# Side-chain replacements in a nanobody against shikimate kinase

The target, shikimate kinase from Gemmatimonadota: MKKANGTGPYPTSDQAGRGSEAAPSPEPRIQRVLLVGFMGSGKTSVGSALANRLAWAFRDFDEEISFRAGLPIKEIFHQRGEGYFRDLEKLVGEELLLEEQVVLGSGGGWPVAEGRMQNLPPRTLSVWLKVSPGEAVRRAGREGETRPLLAGPDPEKLASDLLEQRVSFYSLAHVSLDTEGAEPERLAEQIEELMKATGRA

The starting nanobody, numbered sequentially along its chain: QVQLVESGGGLVQAGGSLRLSCAASGSIFGLIQMGWYRQAPGKQRELVAAITIVGITDYADSVKGRFTISRDNAKNTVYLQMNSLKPGDTAVYYCNLRRYVDIEAPAYWGQGTQVTVSS

Co-folded model of the target and the binder:
Amino acid sequence: MKKANGTGPYPTSDQAGRGSEAAPSPEPRIQRVLLVGFMGSGKTSVGSALANRLAWAFRDFDEEISFRAGLPIKEIFHQRGEGYFRDLEKLVGEELLLEEQVVLGSGGGWPVAEGRMQNLPPRTLSVWLKVSPGEAVRRAGREGETRPLLAGPDPEKLASDLLEQRVSFYSLAHVSLDTEGAEPERLAEQIEELMKATGRA
Amino acid sequence: QVQLVESGGGLVQAGGSLRLSCAASGSIFGLIQMGWYRQAPGKQRELVAAITIVGITDYADSVKGRFTISRDNAKNTVYLQMNSLKPGDTAVYYCNLRRYVDIEAPAYWGQGTQVTVSS
Repeated sequence: MKKANGTGPYPTSDQAGRGSEAAPSPEPRIQRVLLVGFMGSGKTSVGSALANRLAWAFRDFDEEISFRAGLPIKEIFHQRGEGYFRDLEKLVGEELLLEEQVVLGSGGGWPVAEGRMQNLPPRTLSVWLKVSPGEAVRRAGREGETRPLLAGPDPEKLASDLLEQRVSFYSLAHVSLDTEGAEPERLAEQIEELMKATGRA
Repeated sequence: QVQLVESGGGLVQAGGSLRLSCAASGSIFGLIQMGWYRQAPGKQRELVAAITIVGITDYADSVKGRFTISRDNAKNTVYLQMNSLKPGDTAVYYCNLRRYVDIEAPAYWGQGTQVTVSS
């Protein structure tokens, strides 16, 4: 039913919906970009570059989780347990996905839950930033960052196994981009081009 | 609602070439990416190549330099030119289409076309 004056015709779907199995009106402007991907995929650097290009905020799920808990992610797991982390992760994700004019970087595990990638809010473009296990390990080493997953005797094998478990969830993103051999600024430019091509004003 | 019609598979000797095509029709508003995945018996489906509506391509490492993906915008068709084929390229190849829409799942799949590379 339309607005209060008796029937504003906001096609709630429908109308426009008809013949249009192809949307009834131009697609709404994208108001949110969600970057997903494995560790070392560049979510922060690409996300920051994209946010700067758009004059939008950049928000990282793990940074917000850490801020709310008052602890680094590793210490949250150690001191409060995985269940606590997953509960906070769910809450943070739900809150940040309500923001507009924002580029979001999810933690590598956030997409790995039934329903999350399938039920993103309207006007959200999801982008899988792809990286190979070997490159992910190399990038982590170059940045001086050691993840627990890379601490084993064969970090590339560990990364490969973990990525294989997760790829089906990442692949639910609207689009995937290869990050190897491309600078973050170039990837951000490419995402902006996609936004213009699909999220009409 | 989305229909993907694949063609071009078959049997070819190692070193040979094939060209796959996939024509999309139906509810394709919001099309953002098309591509090809493949699945060999007993293995998981893996990306081969993808191309976005603005021409950005993505290739599996195992096919770089041998396979080329391209689009014909007027026909909503994507092509995969496969050169220097190896027995390890034997698989069912599935066309994949992704749409950006708020209501429906973003990805659609074709029925698959068999590619067999004999040694």

Every structure and binding outcome here was predicted by computation, not measured.

## CDR2 and the outlying loop positions

The first variant put tyrosine in place of the binder's Ile56, a CDR2 residue that rested against Gln190 on a target helix. Grafting this replacement onto the starting design greatly loosened its predicted grip. The variant could not be placed reliably on the target, so there were no new contacts to read. The aromatic ring may have been too bulky to sit beside the helix.

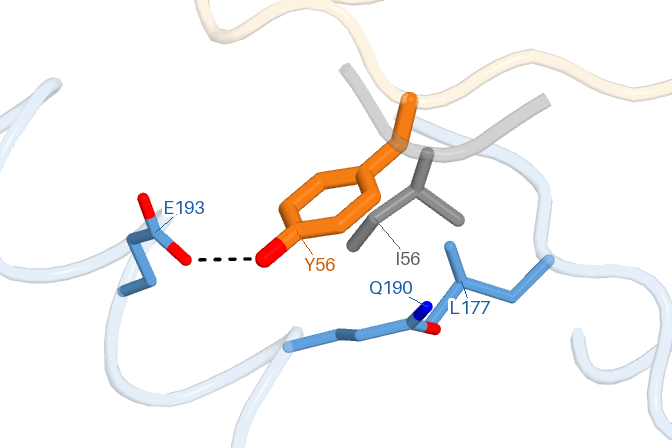
Tyrosine in place of binder Ile56 near target Leu177, Gln190 and Glu193, with the old side chain gray, the new one orange and the target's residues blue. These views use one predicted model apiece and draw its polar contacts as dashes; the discussion ignores those that don't recur across predictions.

The next variant combined tryptophan in place of the binder's Phe29 with methionine in place of its Asp102. Phe29, in CDR1, had no lasting contact with the target, while Asp102, in CDR3, lay against target Pro122 and hydrogen-bonded to the backbone of target Arg123. Set against the starting design, still the current lead, this was a far weaker binder in the prediction. No dependable binding arrangement emerged. Methionine's side chain is a poor substitute for a carboxylate in a hydrogen bond, but the larger tryptophan could also have disturbed its own loop.

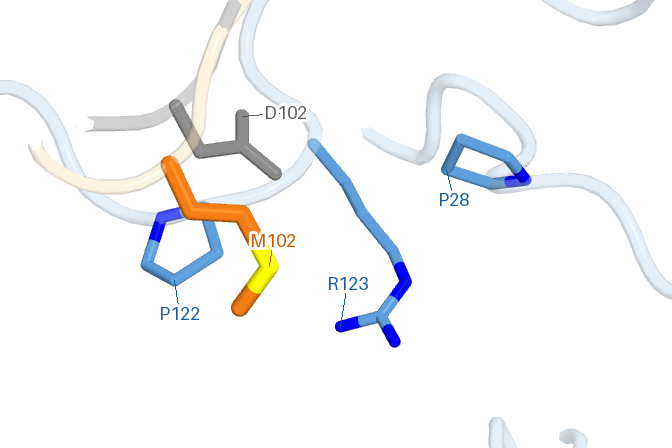
Methionine in place of binder Asp102, with target Pro28, Pro122 and Arg123.

Back in CDR2, valine went in place of Ile56 and asparagine in place of Asp58. Ile56 touched target Gln190, and Asp58 formed a salt bridge with target Lys130 while sitting close to the negatively charged target Asp178. The model suggested that the pair enhanced recognition, and this variant became the current lead.

Val56 still met Gln190. Asn58 hydrogen-bonded to target Lys130 and Ser176, including the serine's backbone, and settled against Asp178. Elsewhere, binder Leu47 and Tyr59 gained contacts with Lys130, and binder Asp102 reached target Pro28. Trading a salt bridge for a neutral amide may have paid off by removing the repulsion from Asp178, although neither replacement was tested alone.

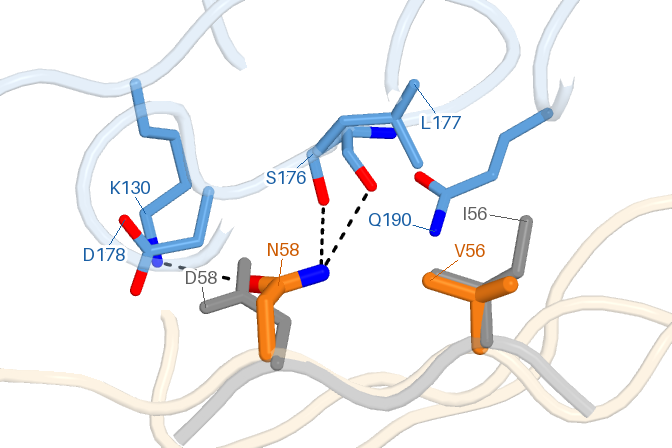
Asparagine in place of binder Asp58 and valine in place of Ile56, with target Lys130, Ser176, Leu177, Asp178 and Gln190.

Another CDR2 pair followed: valine in place of Ile53, which leaned on target Ala197, and isoleucine back in place of Val56, which touched target Gln190. Adding both to the current lead loosened its modelled grip. Ile56 kept the Gln190 contact, but Val53 only grazed target Ala197 and Thr198. Valine is one carbon shorter than isoleucine, so lost reach at position 53 was a plausible cause, though the restored Ile56 may have contributed.

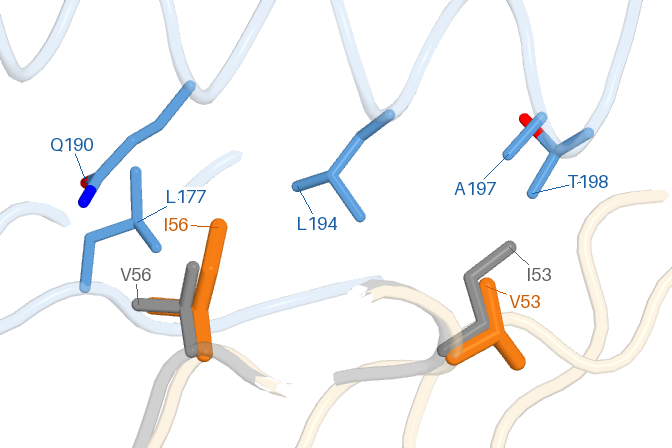
Isoleucine in place of binder Val56 and valine in place of Ile53, with target Leu177, Gln190, Leu194, Ala197 and Thr198.

## CDR3 and CDR1 along the target's strands and loops

In CDR3, leucine was tried in place of Tyr100 together with valine in place of Ile103. Tyr100 nestled among target Ile30, Arg123, Thr124, Leu125, His174 and Thr198 and hydrogen-bonded to the Thr124 backbone, whereas Ile103 had no consistent partner. This variant was predicted to be a far weaker binder than the current lead.

Leu100 retained only Ile30, His174 and Thr198. Val103 brushed target Leu120, and binder Asp102 lost target Pro28. Leucine lacks both the length and the hydroxyl of tyrosine, which probably mattered, but the effects of the two replacements could not be separated.

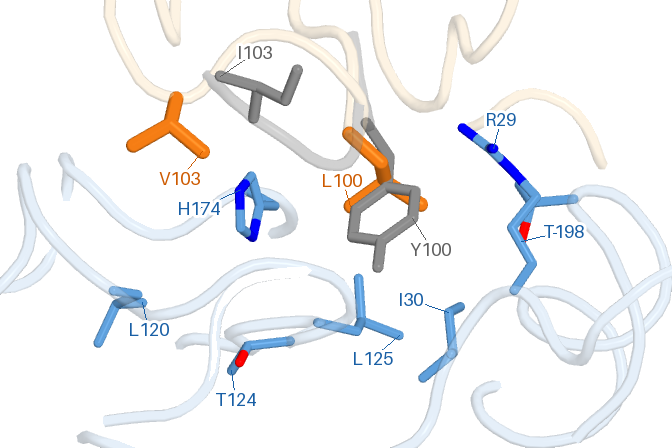
Leucine in place of binder Tyr100 and valine in place of Ile103, with target residues including Ile30, Leu120, Thr124, Leu125, His174 and Thr198.

Threonine in place of binder Tyr100 then changed that same set of contacts through a single replacement. The model indicated that it hindered recognition. Thr100 made only glancing contact with target Leu125, His174 and Thr198. The nanobody shifted, its Ile32 meeting target Leu194 and its Asp102 leaving target Pro28. Threonine does carry a hydroxyl, but its side chain was apparently too short to fill the ring's space or reach the target's Thr124 backbone.

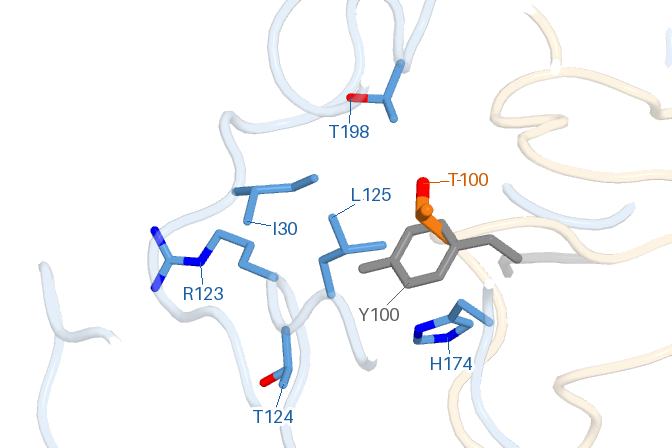
Threonine in place of binder Tyr100, with target Ile30, Arg123, Thr124, Leu125, His174 and Thr198.

In CDR1, asparagine went in place of Gln33, which lay against target Val175 and hydrogen-bonded to both the backbone and side chain of target Ser176. This replacement sharply loosened the current lead's predicted grip. The model found no trustworthy placement for the variant. Asparagine offers the same amide one methylene closer to its backbone, and hydrogen bonds tolerate little stretching, so it probably fell short of the strand.

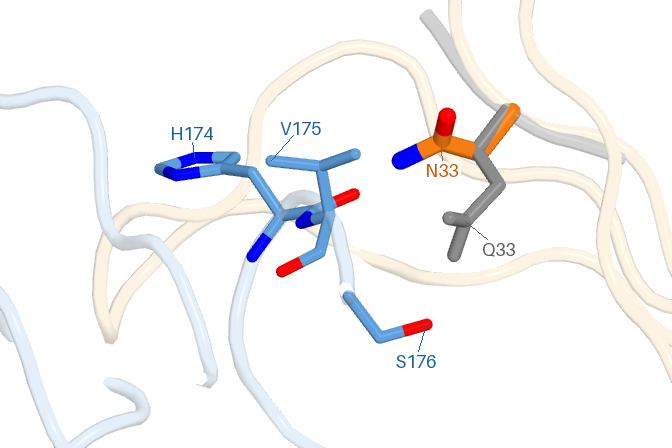
Asparagine in place of binder Gln33, laid onto the earlier design's pose, with target His174, Val175 and Ser176.

The following variant carried valine in place of binder Ile53 and serine in place of binder Asp102. Ile53 touched target Ala197, while Asp102 touched target Pro28 and hydrogen-bonded to the target's Arg123 backbone. Compared with the current lead, it was computed to be a weaker binder.

Val53 only skimmed target Leu194 and Ala197. Ser102 exchanged the aspartate's contacts for a backbone hydrogen bond with target Glu27, and binder Ala105 lost target His174. Both side chains had become shorter, and either could have accounted for the decline.

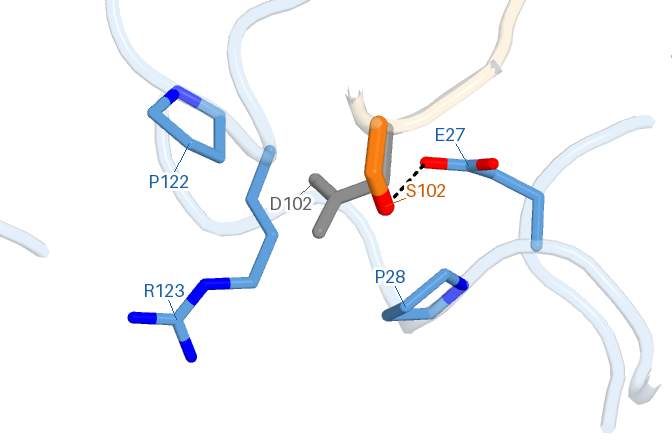
Serine in place of binder Asp102, with target Glu27, Pro28, Pro122 and Arg123.

Glutamate in place of binder Asp102 lengthened the residue that met target Pro28 and Arg123 while keeping its charge. The model suggested that recognition was essentially unaffected, and the current lead stayed. Glu102 preserved the hydrogen bond to the Arg123 backbone and rested on target Pro122, while binder Tyr59 and Ala105 lost their respective contacts with target Lys130 and His174. This target loop seemed able to accept a carboxylate at either length.

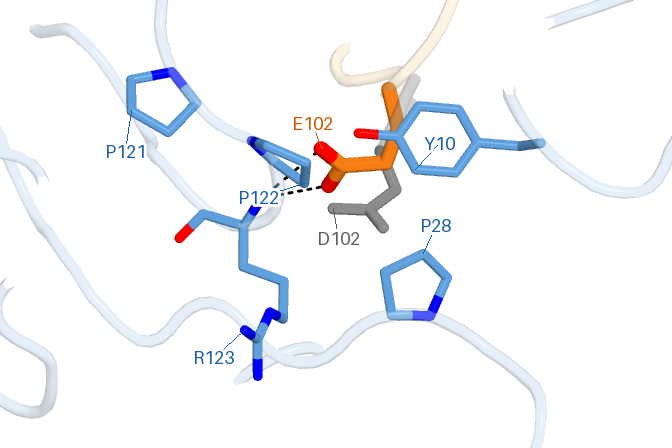
Glutamate in place of binder Asp102, with target Tyr10, Pro28, Pro121, Pro122 and Arg123.

## The target helix beside CDR2

Isoleucine was next put in place of binder Val54, which sat against target Glu193 and Leu194. Grafting it onto the current lead improved the predicted grip, and the replacement was carried forward. Ile54 kept both contacts and extended to target Gln190, about one helical turn away. The extra carbon likely covered more of the helix face, where even glutamine and glutamate offer nonpolar stems for packing.

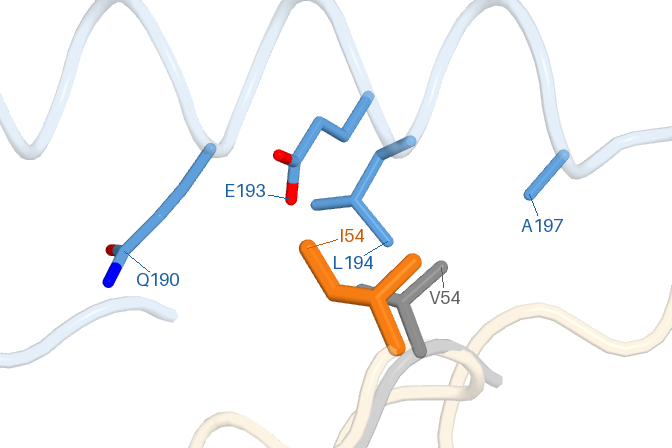
Isoleucine in place of binder Val54, with target Gln190, Glu193, Leu194 and Ala197.

## The target's strands and their flanking loops

Glutamine then went in place of binder Tyr100, which in the new lead contacted target Ile30, Thr124, Leu125, His174 and Thr198. The variant was a weaker predicted binder than that lead. Gln100 hydrogen-bonded to the Thr124 backbone but packed against only Ile30 and His174. Binder Val56 and Asn58 also lost their respective contacts with target Leu177 and Asp178. A hydrogen bond apparently could not make up for the broad surface of the aromatic ring.

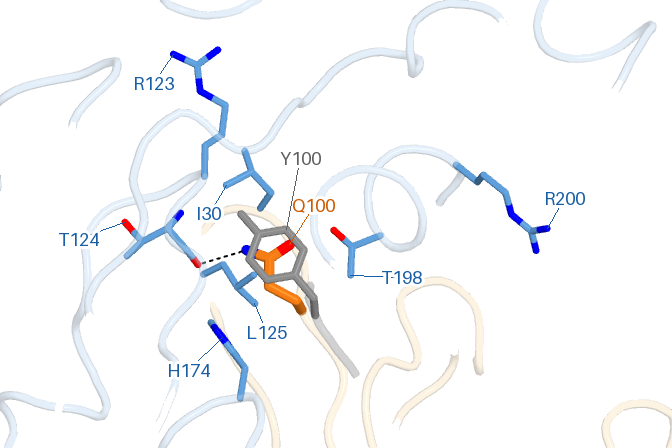
Glutamine in place of binder Tyr100, with target Ile30, Arg123, Thr124, Leu125, His174, Thr198 and Arg200.

Asparagine in place of binder Gln33 came up again, now alongside Ile54. The glutamine still touched target Val175 and hydrogen-bonded to target Ser176. According to the model, the replacement severely hindered recognition.

Asn33 stayed against Val175 but lost the bonds to Ser176, and the nanobody moved. Binder Asn58 gave up the Ser176 backbone and target Asp178 while pressing against target Lys130. Binder Tyr100 lost target Thr124, and binder Arg98 gained a bond to the target's Leu172 backbone. These changes supported the idea that the shorter amide could not reach its partner, with consequences across the interface.

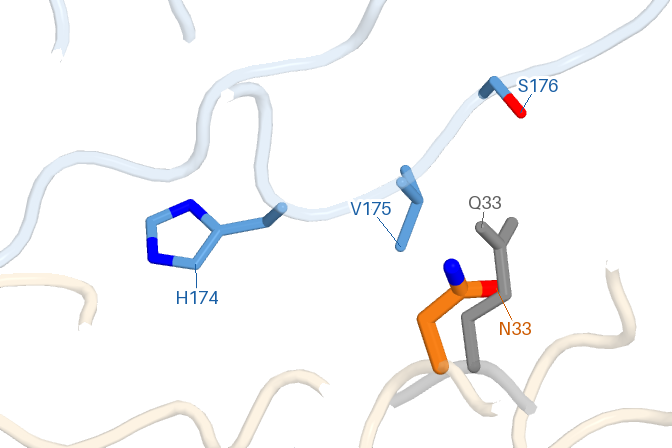
Asparagine in place of binder Gln33, with target His174, Val175 and Ser176.

Histidine in place of binder Gln33 presented a different polar group where the glutamine had met target Val175 and Ser176. Introducing it greatly loosened the current lead's computed grip. No reliable complex was obtained, so contacts could not explain the result. Histidine can donate and accept hydrogen bonds, but its rigid ring may have been unable to match the geometry of a flexible amide.

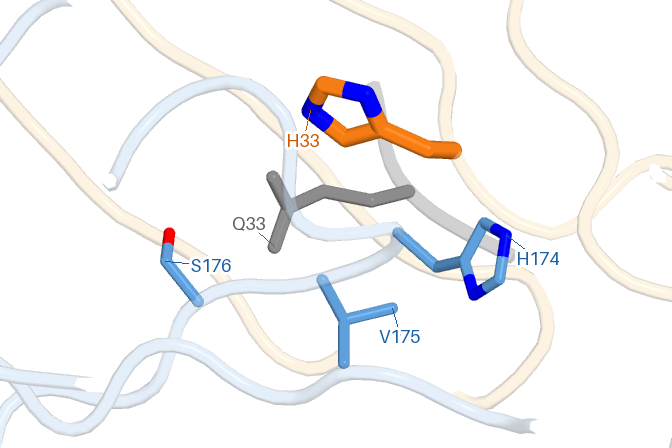
Histidine in place of binder Gln33, with target His174, Val175 and Ser176.

In CDR3, tyrosine went in place of Ile103, which made only faint contact with target Gln118. Set against the current lead, this variant was predicted to be a stronger binder, and it took over as the lead. Tyr103 lay against target Pro122, and binder Ile53 regained contact with target Ala197. Aromatic rings often stack favorably on proline, so tyrosine probably gave a loosely engaged position a useful partner.

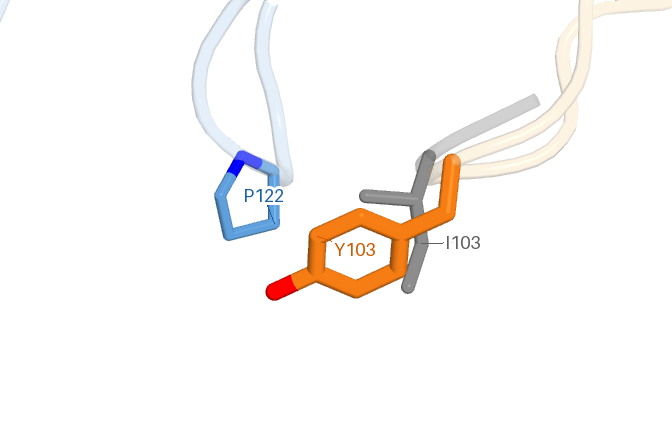
Tyrosine in place of binder Ile103, with target Pro122.

Lysine was tried in place of binder Arg98, a CDR3 residue that hydrogen-bonded to the backbones of target Ser171 and Ala173 and rested on target His174. The model suggested that this strongly hindered recognition, and the current lead was retained.

Lys98 kept the same partners. Binder Tyr37, Tyr59 and Tyr100 even gained interactions with target Ser171, Lys130 and Arg123, respectively, so the contacts did not explain the loss. One possibility is that arginine's flat guanidinium group bridged the backbone carbonyls with better geometry than lysine's single amine.

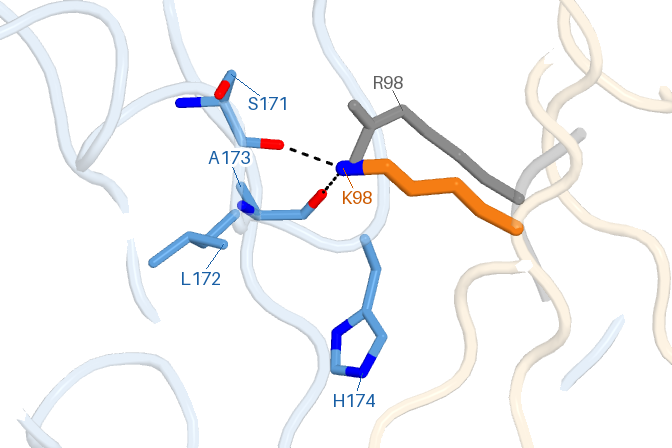
Lysine in place of binder Arg98, with target Ser171, Leu172, Ala173 and His174.

## The whole interface

The best design carried isoleucine in place of Val54, valine in place of Ile56, asparagine in place of Asp58 and tyrosine in place of Ile103. It was predicted to bind far better than the starting nanobody, and its interface was modelled with confidence.

Its sequence: QVQLVESGGGLVQAGGSLRLSCAASGSIFGLIQMGWYRQAPGKQRELVAAITIIGVTNYADSVKGRFTISRDNAKNTVYLQMNSLKPGDTAVYYCNLRRYVDYEAPAYWGQGTQVTVSS

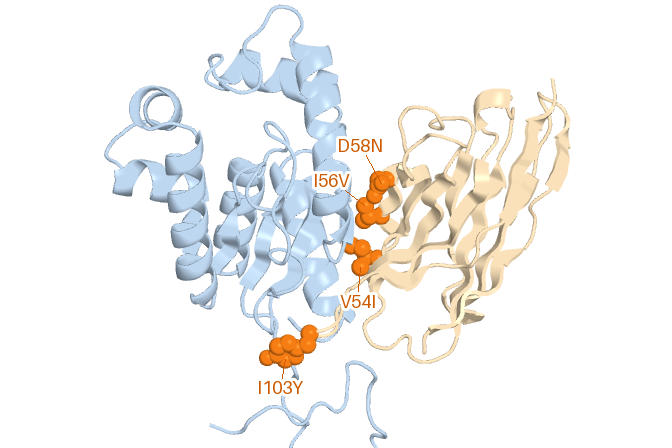
The whole final complex, with the target pale blue, the binder pale orange and the side chains that differ from the start as orange spheres.

The predictions favored a binder anchored along the target's strands by Gln33, Arg98 and Tyr100. Position 33 called for an amide long enough to reach target Ser176, and position 98 for arginine against the backbone of target Ser171 and Ala173. Position 100 called for a broad ring among target Ile30, Thr124, Leu125 and His174. Beside the target's Pro122 and Arg123, the model preferred an acidic residue of either length at binder position 102 and tyrosine at 103.

In CDR2, the predictions favored branched aliphatic side chains along the target helix, with isoleucine at 53 and 54. They also favored valine at 56 paired with a neutral asparagine at 58, between target Lys130 and Asp178. They argued against tyrosine at 56, smaller side chains at 100 and histidine at 33, and, less certainly, against shortening 53 or removing the acid at 102, which were only tried in pairs. Even the seemingly conservative asparagine at 33 and lysine at 98 carried large predicted costs, suggesting that this surface depends on a side chain's reach and shape as well as its chemical class.